# Design review: a minibinder for a Desulfovibrio vulgaris peptidase C39-like domain-containing protein

Target sequence: MQPFYQGQLDVFCALYAVLNALQLTHGLGMGQARRIFTETLEDIARDASLLHVTLHNETDYAWLVEQVLTRYGLCLDAPFPMTATRPFSSPTTPTPRLLWGTLCGWLAGGPRRTAVFRFHRYLPFRGDPLIRHWSTVRELENDTLVLHDSSHEPNAVFSIHRDGFGTTRESMSDGRLLLIEAPTVWLLEGR

Starting binder, 65 residues: YLENLFKLLQFFQDLEEEANSEDFLYEKYDYLPPEERKETIEFVREKDLKKIKFYIQVVRELIAR

Here is the predicted structure of the unmutated complex.
């Protein structure tokens, strides 16, 4: 199963992360994904403040993830019914071990389970991230999260090893170039 | 609403121009070795132009409604 791919110059990784989650939970087809994308552009176009932050890339897109999940999965009579949990929405940041254990425990609970989250990718010896990116978890394989990622360039991040990420900038080492934003984690299950 | 759709159209048209700019793409991938950078840029340009043209088509269809 191939994920829905974004353009590498566009700002829609958050939307594609949700589309890819719906693909994993409900077998979302390309025609359905195009429809959701079109309706999301309509929603953005109808709201001048949403349009502004989108056109200027002045947002982390957490609002978009919640809006699309709610409209298509979580509201009453949603077309792709699902349950969702945000396990780390408090100000307290989990350790990498706690975050890893939570993701693994969730994924082990059933075949219609996935997660979406935002991560930062760094280059060695740089203070600012190369990219902040939303992605979707396909599966756990040998202590590695395999991502159902919307990137199609060959040098993107397609997997995250248990020992390969931090949850704060201070807790990362040079061998850990990925930071998962714990408050952005959604645990999702198709019903 | 219609005015905002024209802003979206312009935004995607600007992205199409960026995808065609070798200087912009070379700067974006300056962290890659030169040979790998060239291959990555050609792959990205091909895929991005196709996707951006799809977005432009979607916005034009919305404007025509």
């Amino acid at each position: 199963m191939q994920p829905f791919y974004q353009g590498q110059l566009d700002v829609f990784c958050a939307l594609y992360a949700v589309l890819n989650a719906l693909q994993l939970t409900h077998g979302l087809g390309m025609g359905q994904a195009r429809r959701i994308f079109t309706e999301t552009l309509e929603d953005i176009a109808r709201d001048a403040s949403l349009l502004h932050v989108t056109l200027h890339n002045e947002t982390d897109y957490a609002w978009l993830v919640e809006q699309v999940l709610t409209r298509y999965g979580l509201c009453l009579d949603a077309p792709f019914p699902m349950t969702a949990t945000r396990p780390f929405s408090s100000p307290t940041t989990p350790t990498p071990r706690l975050l890893w254990g939570t993701l693994c425990g969730w994924l082990a609970g059933g075949p219609r389970r996935t997660a979406v989250f935002r991560f930062h990718r760094y280059l060695p010896f740089r203070g600012d991230p190369l990219i902040r990116h939303w992605s979707t978890v396909r599966e756990l394989e040998n202590d590695t999260l395999v991502l159902h990622d919307s990137s199609h360039e060959p040098n993107a991040v397609f997997s995250i090893h248990r020992d390969g990420f931090g949850t704060t900038r201070e807790s990362m080492s040079d061998g850990r170039l990925l930071l998962i934003e714990a408050p952005t984690v959604w645990l999702l299950e198709g019903r | 609403y219609l005015e905002n759709l024209f802003k979206l159209l312009q935004f995607f048209q600007d992205l199409e121009e960026e995808a065609n700019s070798e200087d912009f793409l070379y700067e974006k991938y300056d962290y890659l070795p030169p040979e790998e950078r060239k291959e990555t840029i050609e792959f990205v340009r091909e895929k991005d132009l196709k996707k951006i043209k799809f977005y432009i088509q979607v916005v034009r269809e919305l404007i025509a409604r």

The site combines a largely hydrophobic helical surface, between target Arg34 and Leu55, with loops at Tyr5–Phe12 and His152–Asn155. The binder's first and third helices meet the helical surface, and all three reach the Tyr5–Phe12 loop.

All structures and binding changes here are computed predictions, with no measurement behind them. Each variant is compared with the baseline, the best design so far.

## L8F, L32M and F54W

Bearing L8F, L32M and F54W, the binder is predicted to bind more strongly. In helix 1, Leu8 rests against target Leu51 alone, whereas the larger Phe8 also reaches Leu41, Ile44, Ala45 and Leu55. The binder's loop residue Met32 settles against target Asn155, although its neighbor Tyr31 loses a hydrogen bond there. In helix 3, Trp54 keeps target Arg34 and adds Phe37.

Fuller hydrophobic packing probably helps, but no single mutation can take the credit. All three enter the baseline.

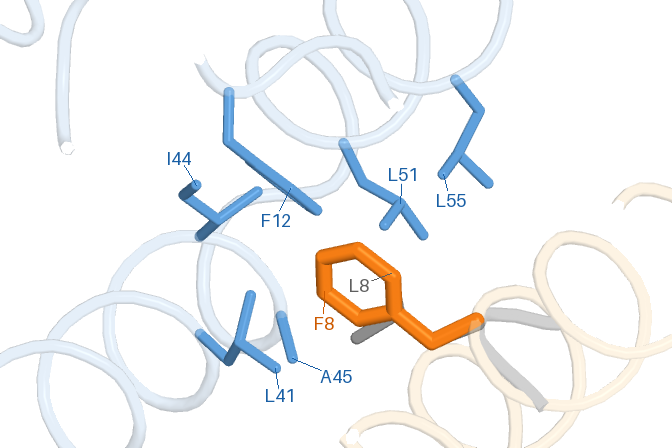
L8F among target Leu41, Ile44, Ala45, Leu51 and Leu55, with the old side chain gray, the new one orange and target residues blue. Each close-up shows one of several predicted models, with close polar atoms joined by dashes; the description keeps to bonds found in a majority of the models.

## F11Y, F12Y and V44A

As long as F11Y, F12Y and V44A are included, the binder is expected to underperform the baseline. In helix 1, Tyr11 gains a hydrogen bond to the target's Leu55 backbone but loses Val11. Binder Phe12 packs against target Phe12 and Leu41, while Tyr12 only grazes the surface. In helix 3, Ala44 nearly loses target Gln8. The added hydroxyls may suit these nonpolar contacts poorly, and the baseline stands.

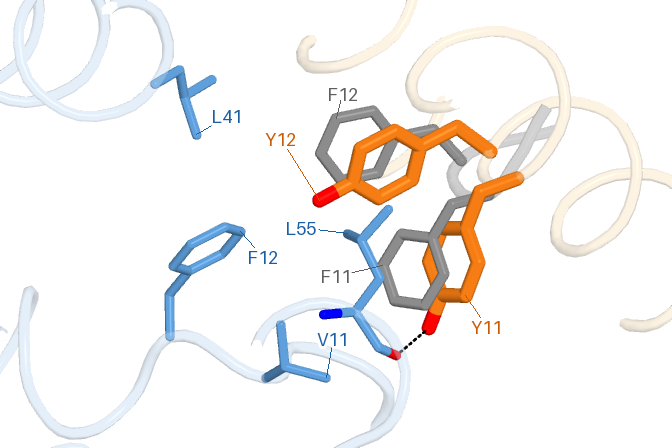
F11Y and F12Y beside target Val11, Phe12, Leu41 and Leu55.

## E18N and F43Y

Incorporating E18N and F43Y leaves predicted affinity about the same. Binder position 18 only brushes target Leu9 with either side chain. In helix 3, Tyr43 keeps target His152 and Glu153, adding Pro154 and a hydrogen bond to the His152 backbone. That bond may merely replace one to water. Neither mutation is kept.

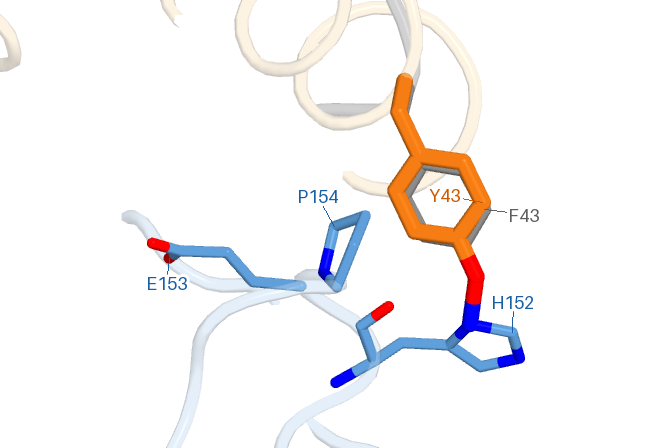
F43Y beside target His152, Glu153 and Pro154.

## F8Y and V58L

The thing to know about F8Y with V58L is that the modelled interaction hardly changes in strength. Binder Tyr8 retains most of the ring's contacts, losing target Ile44 but hydrogen-bonding to the Leu41 backbone. In helix 3, Leu58 meets target Thr38 just as valine does. The patch seems to tolerate a hydroxyl that finds a partner, but the baseline stays.

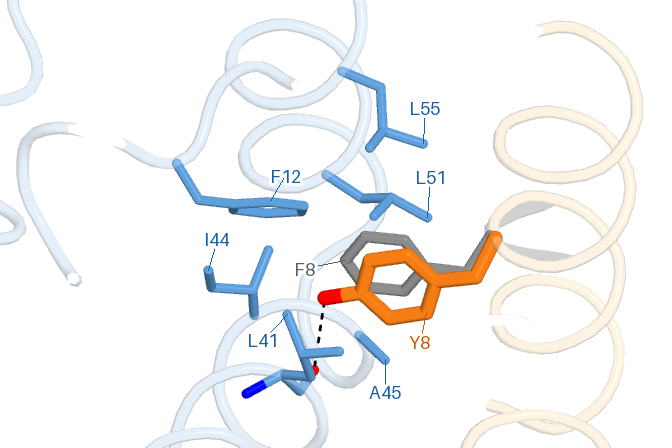
F8Y among target Leu41, Ile44, Ala45, Leu51 and Leu55.

## Y1F and F8K

Within the binder, Y1F and F8K sharply decrease predicted affinity. The variant cannot be placed reliably on the target, so only the old contacts offer clues. Lys8 would bring a charge into the hydrophobic patch, and Phe1 lacks the hydroxyl with which the terminal Tyr1 likely bonds to target Glu42. The charge is the more plausible cause, and both mutations are dropped.

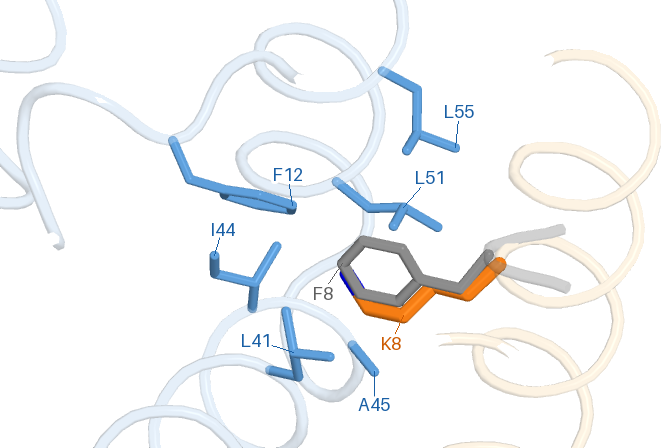
F8K laid onto the earlier design's pose, near target Leu41, Ile44, Leu51 and Leu55.

## F8L, F24A and D48Y

For F8L, F24A and D48Y, the computed call is weaker binding than the baseline. Binder Leu8 gives up target Ile44 and Ala45, while Ala24 in helix 2 loses only a marginal touch on Leu9. In helix 3, Asp48 hydrogen-bonds to the backbone of target Gln8 and Leu9. Tyr48 stays against that loop but makes neither bond. The losses at binder positions 8 and 48 could both matter, and nothing is kept.

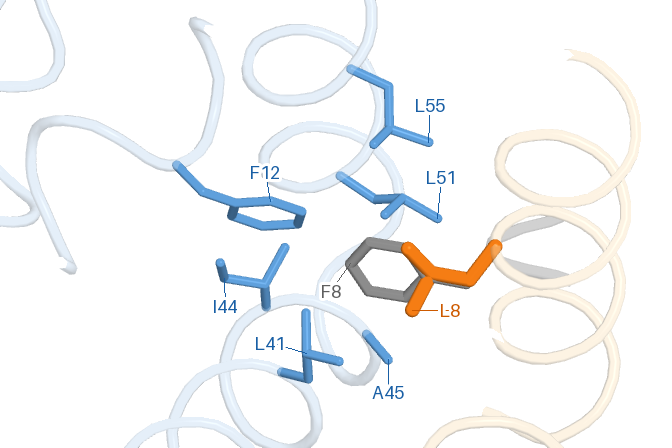
F8L among target Leu41, Ile44, Ala45, Leu51 and Leu55.

## E22D and K51V

Bearing E22D and K51V, the binder is predicted to hold the target more tightly. Position 22 in helix 2 makes no lasting contact either way. In helix 3, Lys51 touches target Gly7 and bonds to the Tyr5 backbone, whereas Val51 loses the bond and lies against Gln6 and Gly7. A compact nonpolar group may be cheaper to bury here than a charge, though it is not tested alone. Both mutations join the baseline.

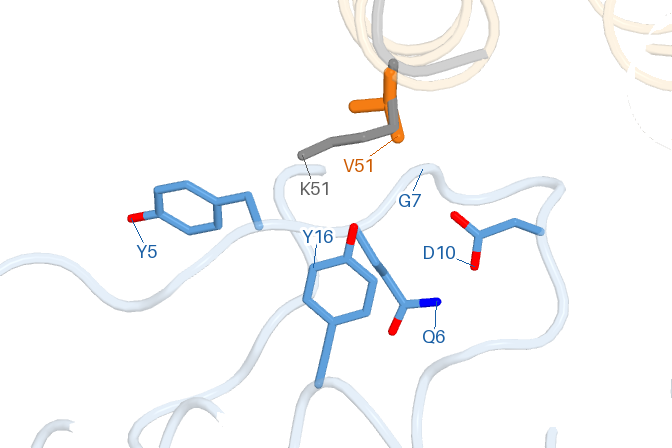
K51V beside target Tyr5, Gln6 and Gly7.

## F43S and K47H

With F43S and K47H included, the binder is expected to track the baseline closely. Binder Ser43 abandons the ring's packing against target His152, Glu153 and Pro154. One turn along, His47 keeps the lysine's contact with target His152 and adds Tyr5 and a bond to the Gln6 backbone. Gain and loss may cancel, and neither mutation is adopted.

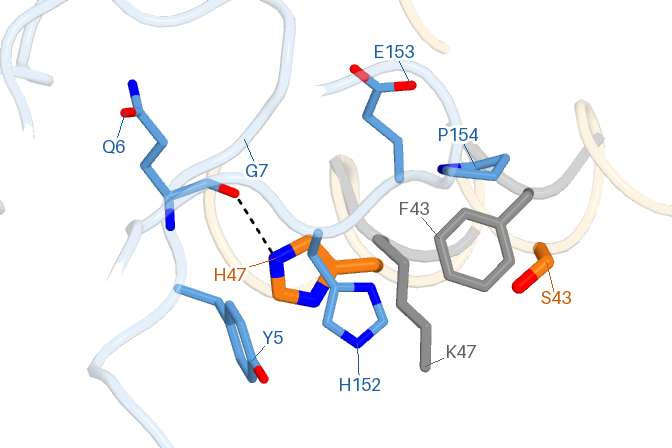
K47H and F43S near target Tyr5, Gln6, His152 and Pro154.

## L5Y, A19F and D48H

Incorporating L5Y, A19F and D48H greatly reduces predicted affinity. In helix 1, Tyr5 adds target Glu42 and Phe19 reaches Gln8, but binder Tyr1 loses its bond to Glu42. Binder His48 touches target Gly7, Gln8 and His152 without either of aspartate's backbone bonds. The extra bulk apparently cannot replace those bonds and may disturb the fit. The baseline holds.

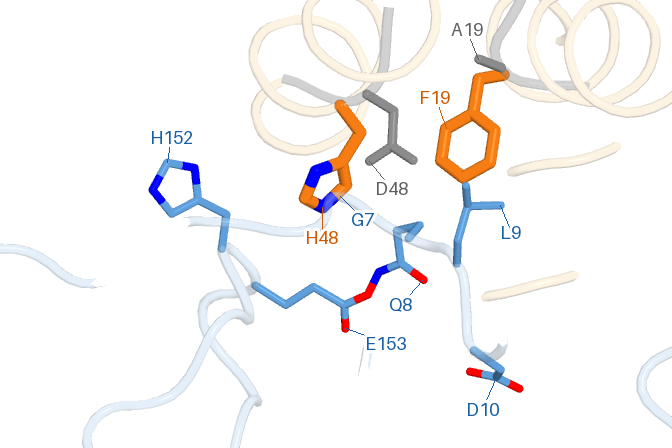
D48H and A19F near target Gly7, Gln8, Leu9 and His152.

## L15A and D48T

The thing to know about L15A with D48T is that the pair weakens the modelled interaction. In helix 1, Ala15 keeps target Leu9 but no longer reaches Asp10. Binder Thr48 trades both backbone bonds for one to target Tyr5, and binder Tyr55 loses its bond to Asp10. The grip on this loop seems looser, and the variant is set aside.

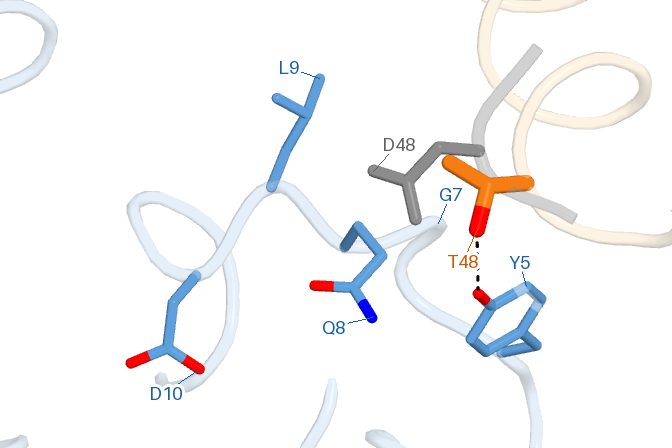
D48T beside target Tyr5, Gly7, Gln8 and Leu9.

## T40A and D48T

Within the binder, T40A and D48T cause a large fall in predicted affinity. In helix 3, Thr40 has no stable contact and Ala40 only skims target Pro154. Binder Thr48 keeps the backbone bond to target Gln8 but not to Leu9, which also loses binder Leu25 and Lys28. These contacts do not explain why the drop exceeds the previous variant's. Neither mutation is kept.

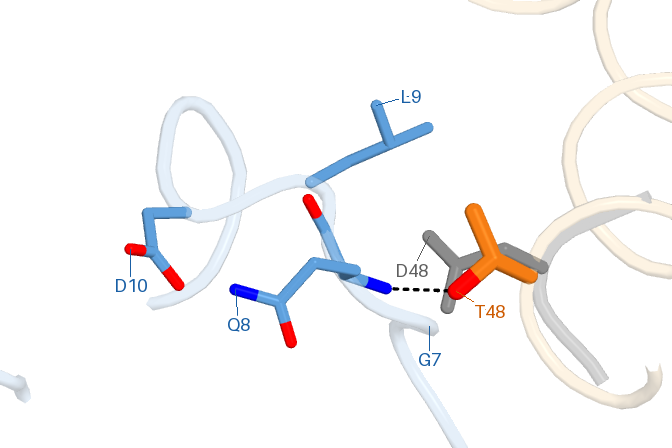
D48T beside target Gly7, Gln8, Leu9 and Asp10.

## F43R, K53L and Y55E

For F43R, K53L and Y55E, the prediction is weakened binding. Binder Arg43 loses the target's His152 loop, while position 53 stays out of contact. In helix 3, Tyr55 bonds to target Asp10 and Tyr16 and packs against Phe12 and Phe37. Glu55 keeps the Tyr16 bond but loses target Phe12 and sets a negative charge beside Asp10. Repulsion probably contributes, and the baseline is retained.

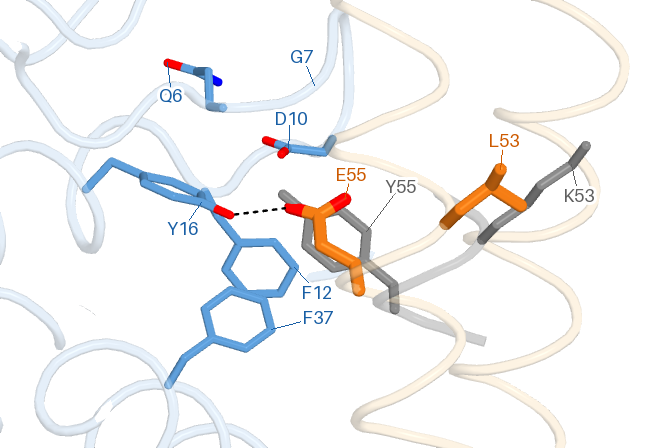
Y55E and K53L, with target Asp10, Phe12, Tyr16 and Phe37.

## D48T and Y55E

Bearing D48T and Y55E, the binder is predicted to bind less strongly. Its Thr48 lacks the bond to the target's Leu9 backbone, and its Glu55 again replaces a hydrogen bond to Asp10 with a like charge. Both plausibly weaken the hold on the same loop, and neither is carried forward.

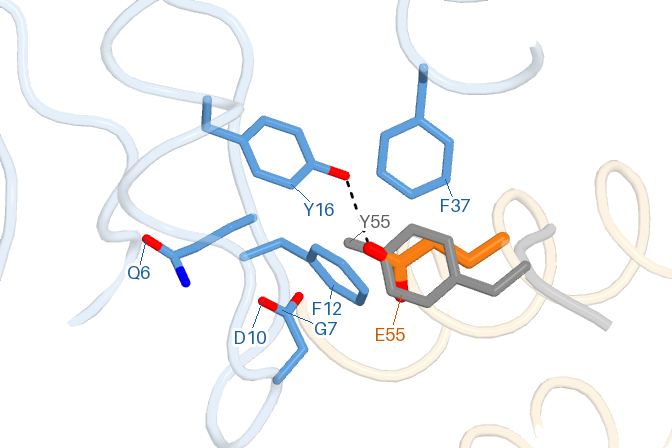
Y55E beside target Asp10, Phe12, Tyr16 and Phe37.

## F8L, L15A and Y31M

As long as it carries F8L, L15A and Y31M, the binder is expected to trail the baseline. Its Leu8 again loses target Ile44 and Ala45, and its Ala15 loses Asp10. In the binder's loop, Met31 gives up tyrosine's packing against target Leu123 and Leu130. Thinner packing at any of these places could be responsible, and the variant is dropped.

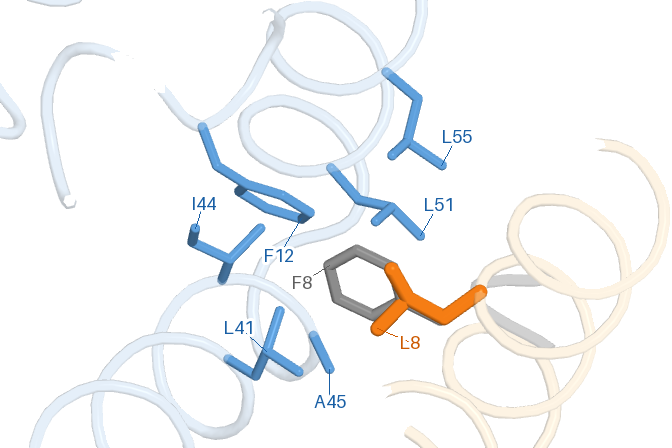
F8L near target Leu41, Ile44, Ala45, Leu51 and Leu55.

## N4Y, F43L and D48S

Incorporating N4Y, F43L and D48S reduces computed affinity. In helix 1, Tyr4 gains target Ala48 but forfeits asparagine's bond to the Ala45 backbone. Binder Leu43 retains only target Pro154, and binder Ser48 only the bond to the Gln8 backbone. The lost backbone bonds are a likely cost, and the baseline remains.

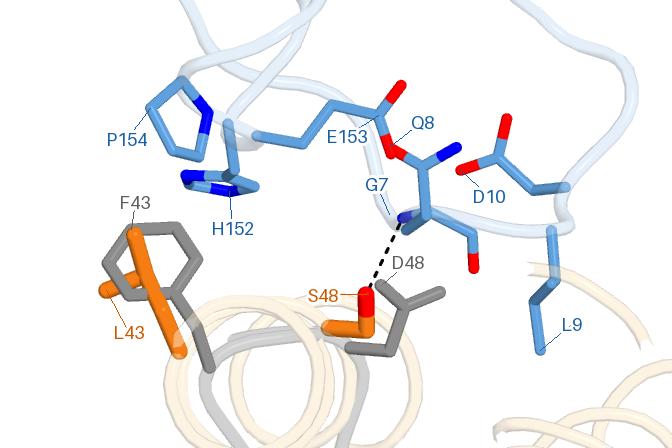
D48S and F43L near target Gln8, Leu9, His152 and Pro154.

## F11I, Y29N and K47Y

For F11I, Y29N and K47Y, the computed call is weaker binding. Binder Ile11 keeps target Leu55 but loses Val11. In helix 2, the shorter Asn29 loses tyrosine's packing and hydrogen bond with target Glu153. Binder Tyr47 meets target His152 as lysine does, apparently offering no compensation. None is kept.

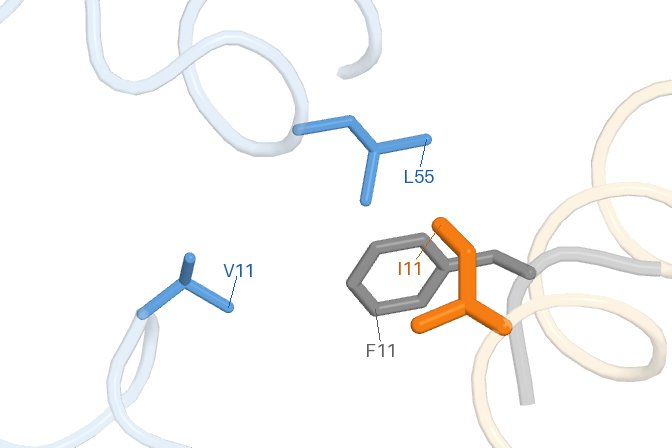
F11I beside target Val11 and Leu55.

## The design with L8F, E22D, L32M, K51V and F54W

The best design overall carries these five mutations. It is predicted to bind better than the start, with a confidently modelled interface.

Final sequence: YLENLFKFLQFFQDLEEEANSDDFLYEKYDYMPPEERKETIEFVREKDLKVIKWYIQVVRELIAR

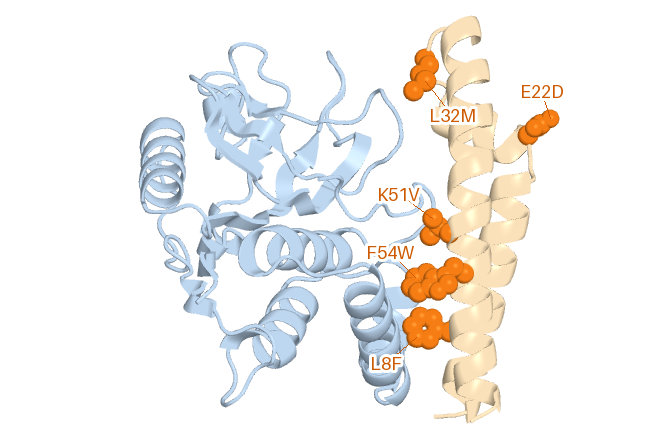
The final complex, with the target pale blue, the binder pale orange and side chains that differ from the start as orange spheres.

## What this target wants

On the target's helical surface, the predictions favor an aromatic ring at binder position 8, with phenylalanines alongside at 11 and 12. At the target's Tyr5–Phe12 loop, they favor binder Asp48 for backbone hydrogen bonds, Tyr55 for bonding and aromatic packing, and nonpolar Leu15 and Val51. Binder Tyr29, Tyr31, Met32 and Trp54 are reasonable to retain, while position 43 appears more tolerant.

Every variant combines mutations, so these preferences are inferences. The predictions disfavor leucine or lysine at binder position 8, alanine at 15, a negative charge facing target Asp10, and every replacement tried for binder Asp48.